A nanobody against thymidylate synthase

Target, thymidylate synthase from Pseudomonadota (possibly a single domain of it): MGQVELRLSDCVRIARDVMARQVGEDVVMLDLARGDYFGLDSVGARVWQLMGEGKTLAEVCNVMMQEYEVSRETIEHDVTMLAEELAARGLIIPG

Starting nanobody: EVQLAESGGGLVEPGGSLRLSCAASGRTISEFTLGWGRQAPGKQRELVATISRQGFIKYVDSVKGRFTISRDNAKNTVYLQMNSLKPEDTAVYYCNARLRNLDEPPSDSWGQGTQVTVSS

In silico complex, binder last:
Amino acid sequence: MGQVELRLSDCVRIARDVMARQVGEDVVMLDLARGDYFGLDSVGARVWQLMGEGKTLAEVCNVMMQEYEVSRETIEHDVTMLAEELAARGLIIPG
Amino acid sequence: EVQLAESGGGLVEPGGSLRLSCAASGRTISEFTLGWGRQAPGKQRELVATISRQGFIKYVDSVKGRFTISRDNAKNTVYLQMNSLKPEDTAVYYCNARLRNLDEPPSDSWGQGTQVTVSS
């Protein structure tokens, strides 16, 4: 319900009851607390991996720009939106 | 469920071009990460080109610069333009749609395939 607003200087942590597995270049996730099952494609999976390493969202964007041909404005928007969606679903915690 | 139907395969000489099409039905392709895989005789199927919902594109090195994937959400169709074809590109080519979002369980769909043969 509540919206989480994340800034590029923020870090996030993976929620305790989330299990993620690499499937090819994608990630599938099981939220054990809610019994929900989700997936991220290769782009989202890479963002998820980098967030799990403790990078700030800005640092995630820097890595993504090295790996993809994308403008900073686009990747900053996409990473922030994905992070906010994950946080809204309780899959990551700001912090 | 999404159903995928490939077309555009055929026999072509080395250096030639083909354009593969994949018509989707049942669901709109805007919901999917799309791709083209290929399976050569005696080998495992490999994805060679993918395009995300956001438009991010990835190619394997062996086709980069020669193949172009694109999507037309209005026509519910995904394409693979194949230029500078080599005998090594000979394979059955499969359209792929992967559902990866935060609202539904993940799923994968593949078409029946279209044969591409590159020979002198």

The site combines a strand surface (target D26 to M29 and Y37 to L40) with nearby helices and loops. It offers hydrophobic side chains such as V43, Y68 and V70, acids such as D26, D41, E69, D78 and E85, and the basic R89. The binder begins with CDR3 across the strands and CDR2 near V43. Residues are numbered sequentially along each chain, without an antibody scheme.

Every structure and outcome here is computed, and none is measured. Each design is made from the running best and compared with it.

Is the R98E variant predicted to be the better binder? Prediction: No, it is worse, and the starting design remains the running best. Binder R98, in CDR3, forms a salt bridge with target D26. Glutamate puts a negative charge beside that acid, probably turning attraction into repulsion.

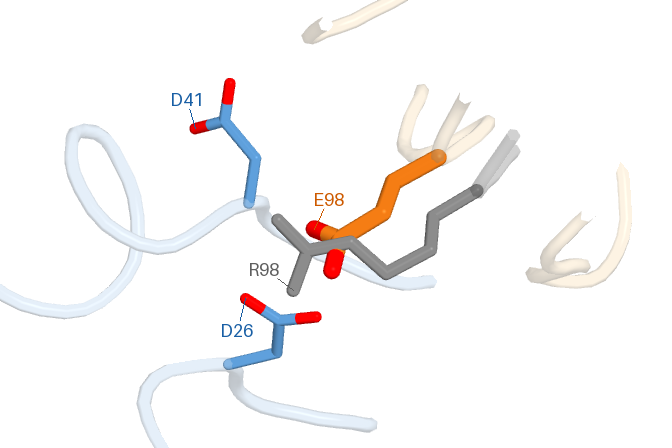
R98E near target D26 and D41, with the old side chain gray, the new one orange and target residues blue. The close-ups each come from a single predicted structure, whose polar contacts are dashed; the text follows the consensus of the predictions, so the two can differ.

Is my colleague right that R100L+L102P should bind more poorly than the running best? Prediction: Yes, far more poorly, and both swaps are dropped. In CDR3, R100 pairs with target D26 and lies along G39, L40 and D41, while L102 rests against F38, E85, L86 and R89. The variant cannot be placed reliably on the target. Leucine removes a charge and proline constrains the backbone, so either could be responsible.

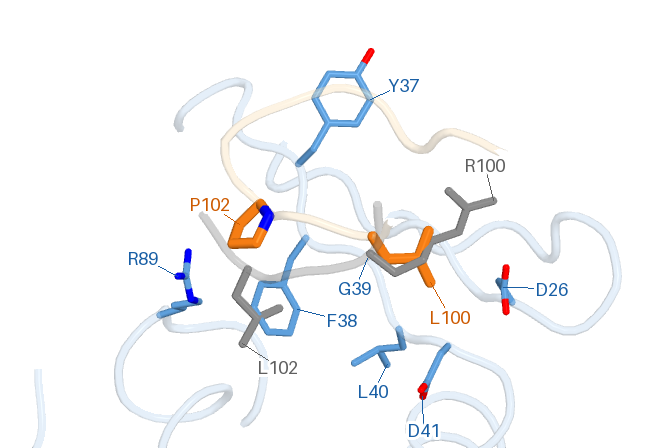
R100L+L102P with target D26, Y37 to D41 and R89.

Does S52Y+L102I make the binder stick better in the model? Prediction: No, it makes binding much worse, and neither swap is kept. Binder S52, in CDR2, only grazes target D41 and V43. Tyrosine adds considerable bulk there, while isoleucine moves the branch of side chain 102 closer to the backbone. No dependable pose emerges, and the two effects cannot be separated.

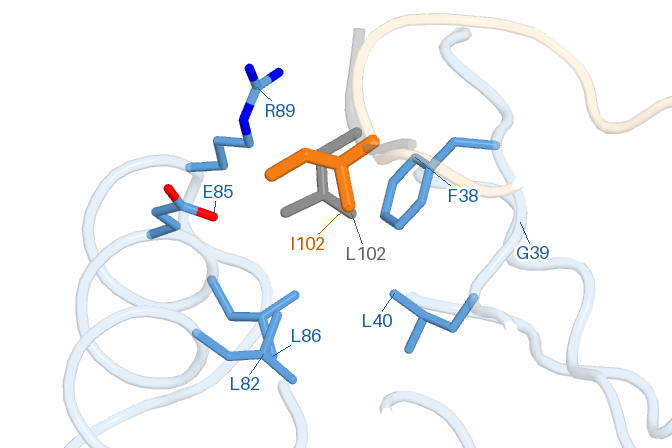
L102I with target F38, L40, E85, L86 and R89.

Would N101H+P106V be expected to hurt the binder's grip? Prediction: No, it would improve it, and this becomes the running best. In CDR3, the backbone hydrogen bond from N101 to target G39 gives way to a hydrogen bond from H101 to target E85. P106 lies against target V28, Y37, F38 and G39, whereas valine finds no lasting partner.

Other contacts shift too. Binder Q54 now packs against target D78, F56 reaches M64, and I57 makes a backbone hydrogen bond with E69. Binder T33 stops packing against target D41, and L102 leaves F38 and L86. The gain may reflect this wider resettling, and neither swap can take the credit alone.

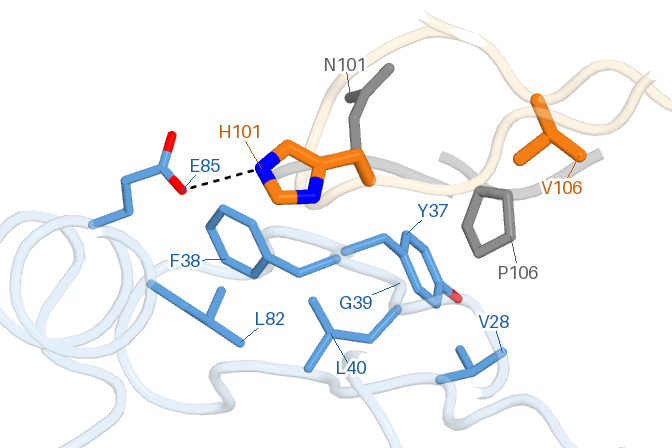
N101H+P106V with target V28, Y37 to L40 and E85.

How does Q54N affect modelled recognition of the target? Prediction: Recognition improves, and N54 is carried forward. Both amides at this CDR2 position hydrogen-bond to target D78 and pack against it. Asparagine is shorter and may hold the bond with less loss of flexibility, but the contacts themselves do not explain the gain.

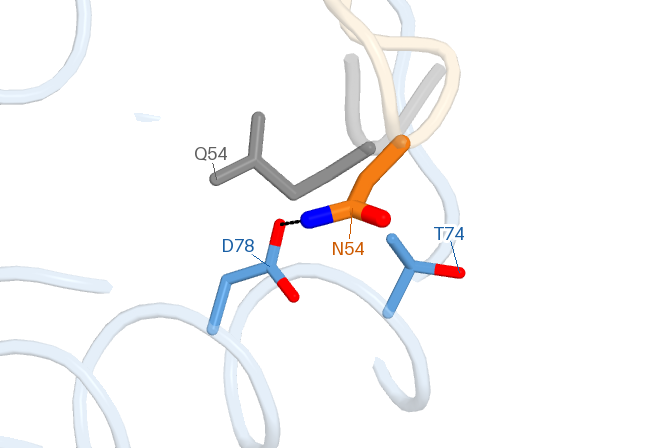
Q54N beside target T74 and D78.

Is the L102R variant predicted to be the better binder? Prediction: No, it is worse, so leucine stays. By now, binder L102 makes a backbone hydrogen bond with target G39 and packs against L40, E85 and R89. Arginine keeps that bond but packs against F38 instead, and brings its positive charge close to target R89. Hydrogen bonds from binder T33 and R100 to target D41, and from H101 to E85, also vanish. Repulsion plausibly unsettles the loop and its neighbours.

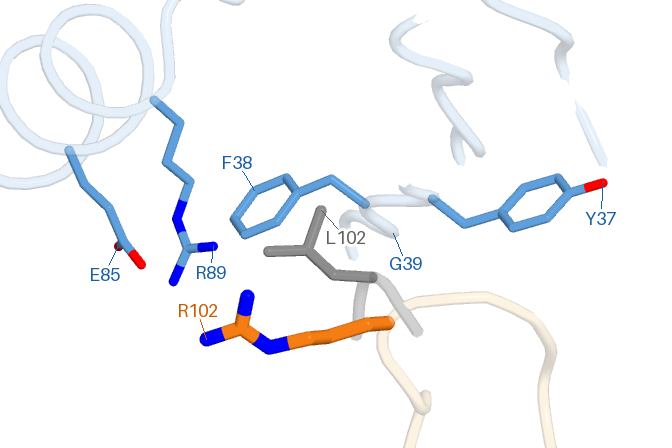
L102R with target F38, G39, E85 and R89, the old binder laid onto the new pose.

A colleague expects F56L to bind more poorly than the running best; does the model agree? Prediction: No, it binds more strongly and becomes the running best. Binder F56, in CDR2, touches target V43, M64, Y68, V70, T74, I75 and D78. Leucine retains only V43, Y68 and V70. A smaller hydrophobic side chain may fit this patch more comfortably, although the lost contacts alone would not suggest a gain.

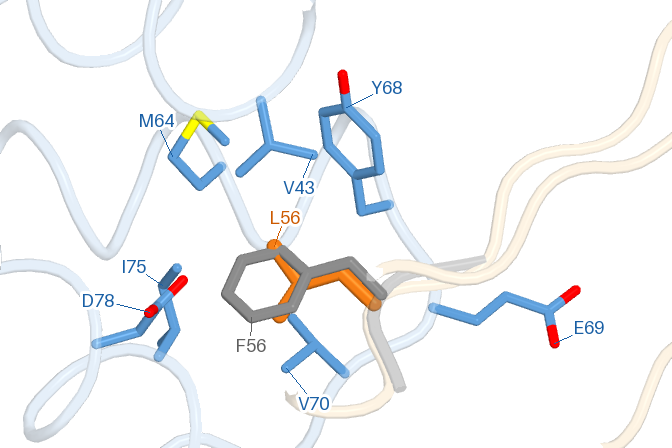
F56L among target V43, M64, Y68, V70 and I75.

Does T28P+R98H make the binder stick better in the model? Prediction: Yes, it improves binding, and both swaps are kept. Binder position 28, in CDR1, has no persistent target contact as either threonine or proline. At 98, histidine replaces the salt bridge to target D26 with a hydrogen bond and packing. Proline might stiffen CDR1, or histidine might fit D26 more snugly; the pair leaves this open.

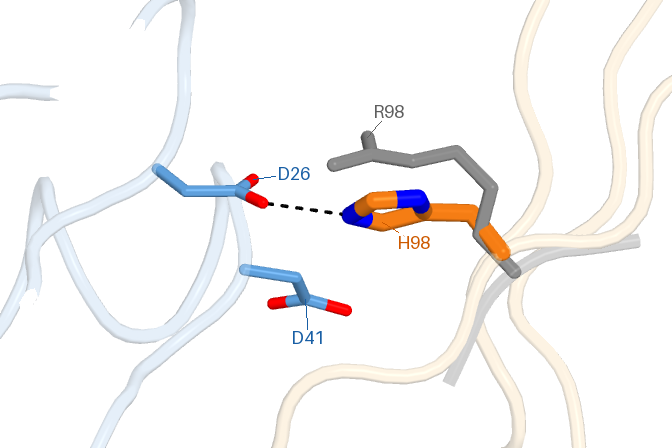
R98H near target D26 and D41.

Would S52D+H98R be expected to weaken the binder's grip? Prediction: Yes, greatly, and the running best stands. The swaps replace a serine that just brushes target V43 and the histidine bonded to target D26, and no reliable pose results. Arginine at 98 was compatible with earlier designs, so suspicion falls on aspartate, a charge introduced near hydrophobic V43 and acidic D41. That swap is not tested alone, however.

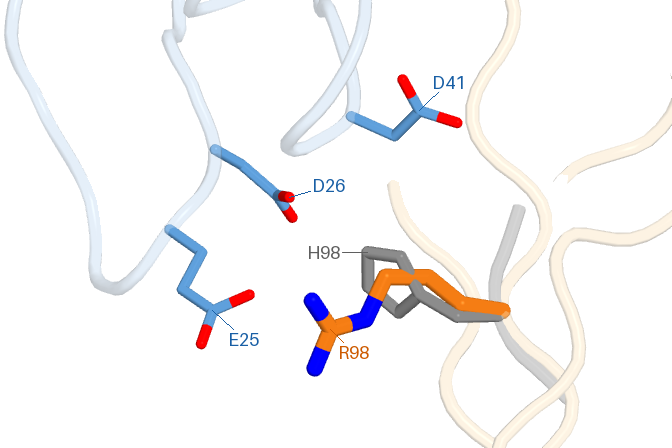
H98R with target E25, D26 and D41.

What does K58H do to modelled recognition? Prediction: Recognition looks essentially the same, and lysine stays. At this CDR2 position, either side chain packs against target Y68. The salt bridge that K58 made with target E25 in the starting design is already gone, which may be why its charge seems dispensable.

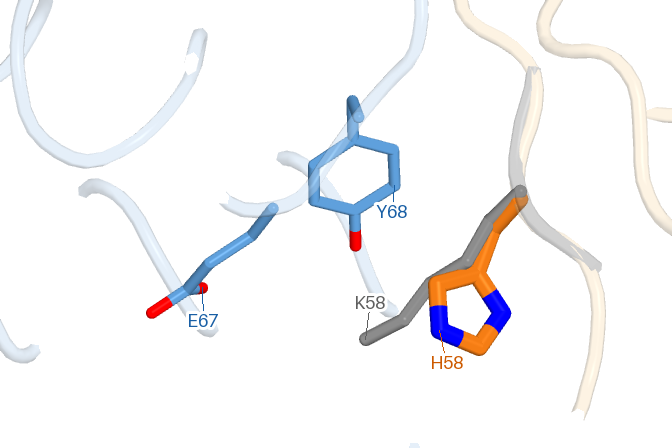
K58H beside target E67 and Y68.

Is I57L predicted to give the better binder? Prediction: No, it is comparable, and isoleucine is retained. Both residues at this CDR2 position pack against target E69 and form a backbone-to-backbone hydrogen bond with it. That bond does not involve the side chain, so an exchange of isomers can plausibly leave it undisturbed.

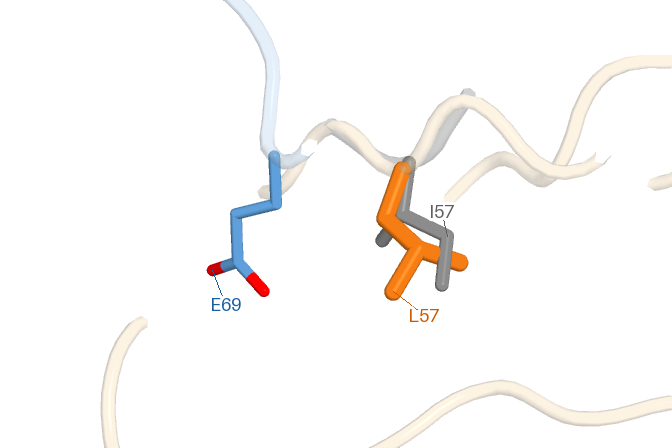
I57L against target E69.

Is my colleague correct to expect poorer binding from S52I? Prediction: Yes, much poorer, so serine stays. Binder S52 hardly reaches target V43, whereas isoleucine packs against it. The added hydrophobic contact looks attractive and does not explain the loss. Here the swap stands alone, and together with the tyrosine and aspartate designs it suggests that this position needs serine's small size or its hydroxyl.

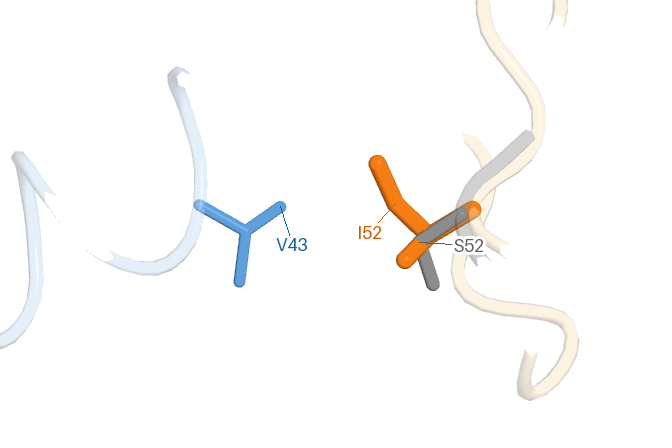
S52I beside target V43.

Does Y59S+R100F make the binder stick better in the model? Prediction: No, it makes binding worse, and both swaps are discarded. Binder Y59, in CDR2, leans on target E69, a contact serine cannot maintain. Phenylalanine at 100 keeps arginine's packing and its backbone hydrogen bond to target D41, and adds contact with V28, but loses the salt bridge to D26. Binder L102 also regains target F38. The extra packing apparently does not make up for the losses, though their shares are unknown.

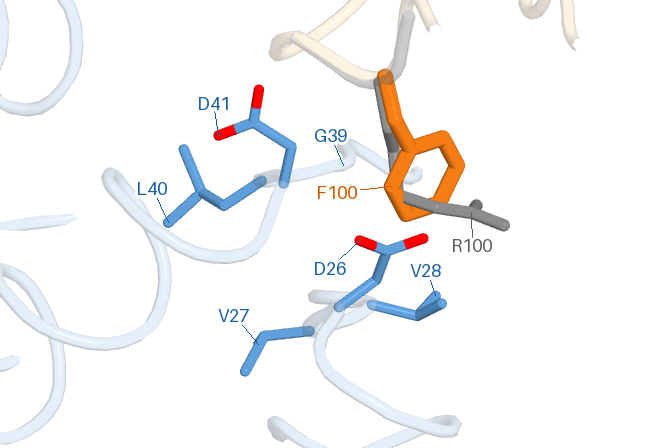
R100F with target D26, V28, G39, L40 and D41.

Would Y59H be expected to loosen the binder's grip? Prediction: No, binding should hold steady, and tyrosine is retained. Histidine trades tyrosine's packing against target E69 for a hydrogen bond to the same residue. The two ways of engaging this acid seem to be of similar value.

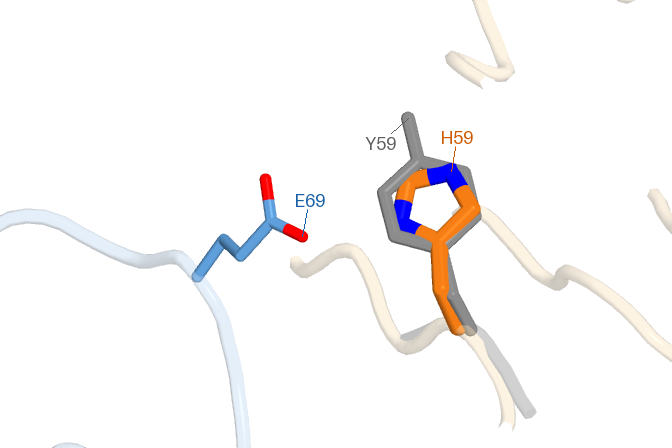
Y59H beside target E69.

How does D103M change modelled recognition? Prediction: Recognition is about the same, and aspartate stays. Binder D103, in CDR3, packs against target F38 and forms a salt bridge with R89. Methionine keeps only the packing, while neighbouring L102 gains target F38 and loses L40. Either the salt bridge contributes little or hydrophobic contact makes up for it.

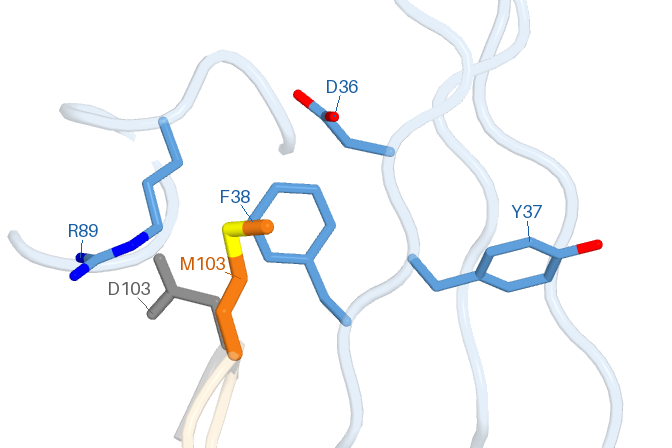
D103M with target Y37, F38 and R89.

Is the R100Y+D103N variant predicted to be the better binder? Prediction: No, it is far worse and is set aside. The swaps remove the charges that pair with target D26 and R89, and the variant has no trustworthy pose. Since methionine was tolerated at 103, the loss of R100 is the likelier cause, though asparagine or the combination could also matter.

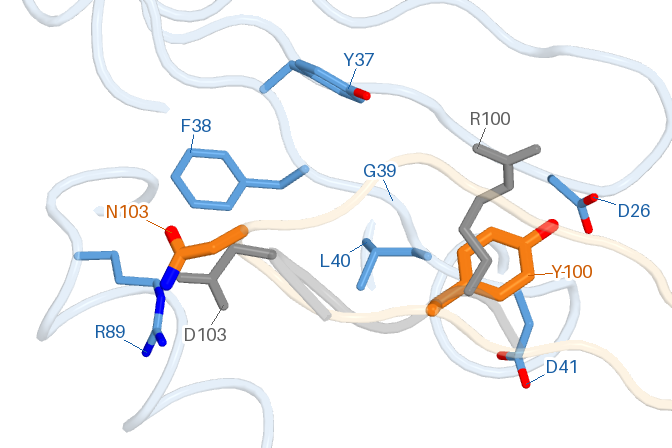
R100Y+D103N with target D26, F38, D41 and R89.

The overall best carries T28P+Q54N+F56L+R98H+N101H+P106V. It is predicted to bind far better than the starting design, and its interface is modelled with confidence.

Final nanobody: EVQLAESGGGLVEPGGSLRLSCAASGRPISEFTLGWGRQAPGKQRELVATISRNGLIKYVDSVKGRFTISRDNAKNTVYLQMNSLKPEDTAVYYCNAHLRHLDEPVSDSWGQGTQVTVSS

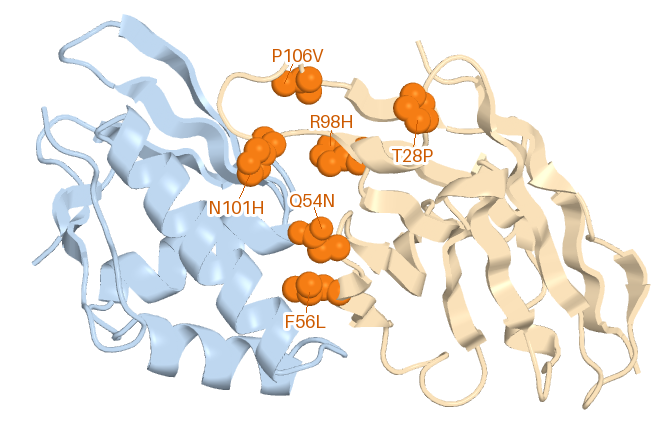
The whole final complex, with the target pale blue, the binder pale orange and side chains that differ from the start as orange spheres.

The predictions favor a binder that meets this target's acids with hydrogen-bond donors or positive charge: T33 at target D41, N54 at D78, H101 at E85, and H98 and R100 at D26. They favor leucine over phenylalanine at binder 56, against target V43, Y68 and V70, and leucine at 102, against L40, E85 and R89. Backbone hydrogen bonds from binder 57, 100 and 102 to target E69, D41 and G39 complete the core. Binder positions 57, 58, 59 and 103 each accept the alternative tried alone there.

The predictions argue against an acid at binder 98 beside target D26, arginine at 102 beside target R89, and enlarging S52, even to gain a contact. They also favor keeping R100, although it was only ever replaced alongside another swap.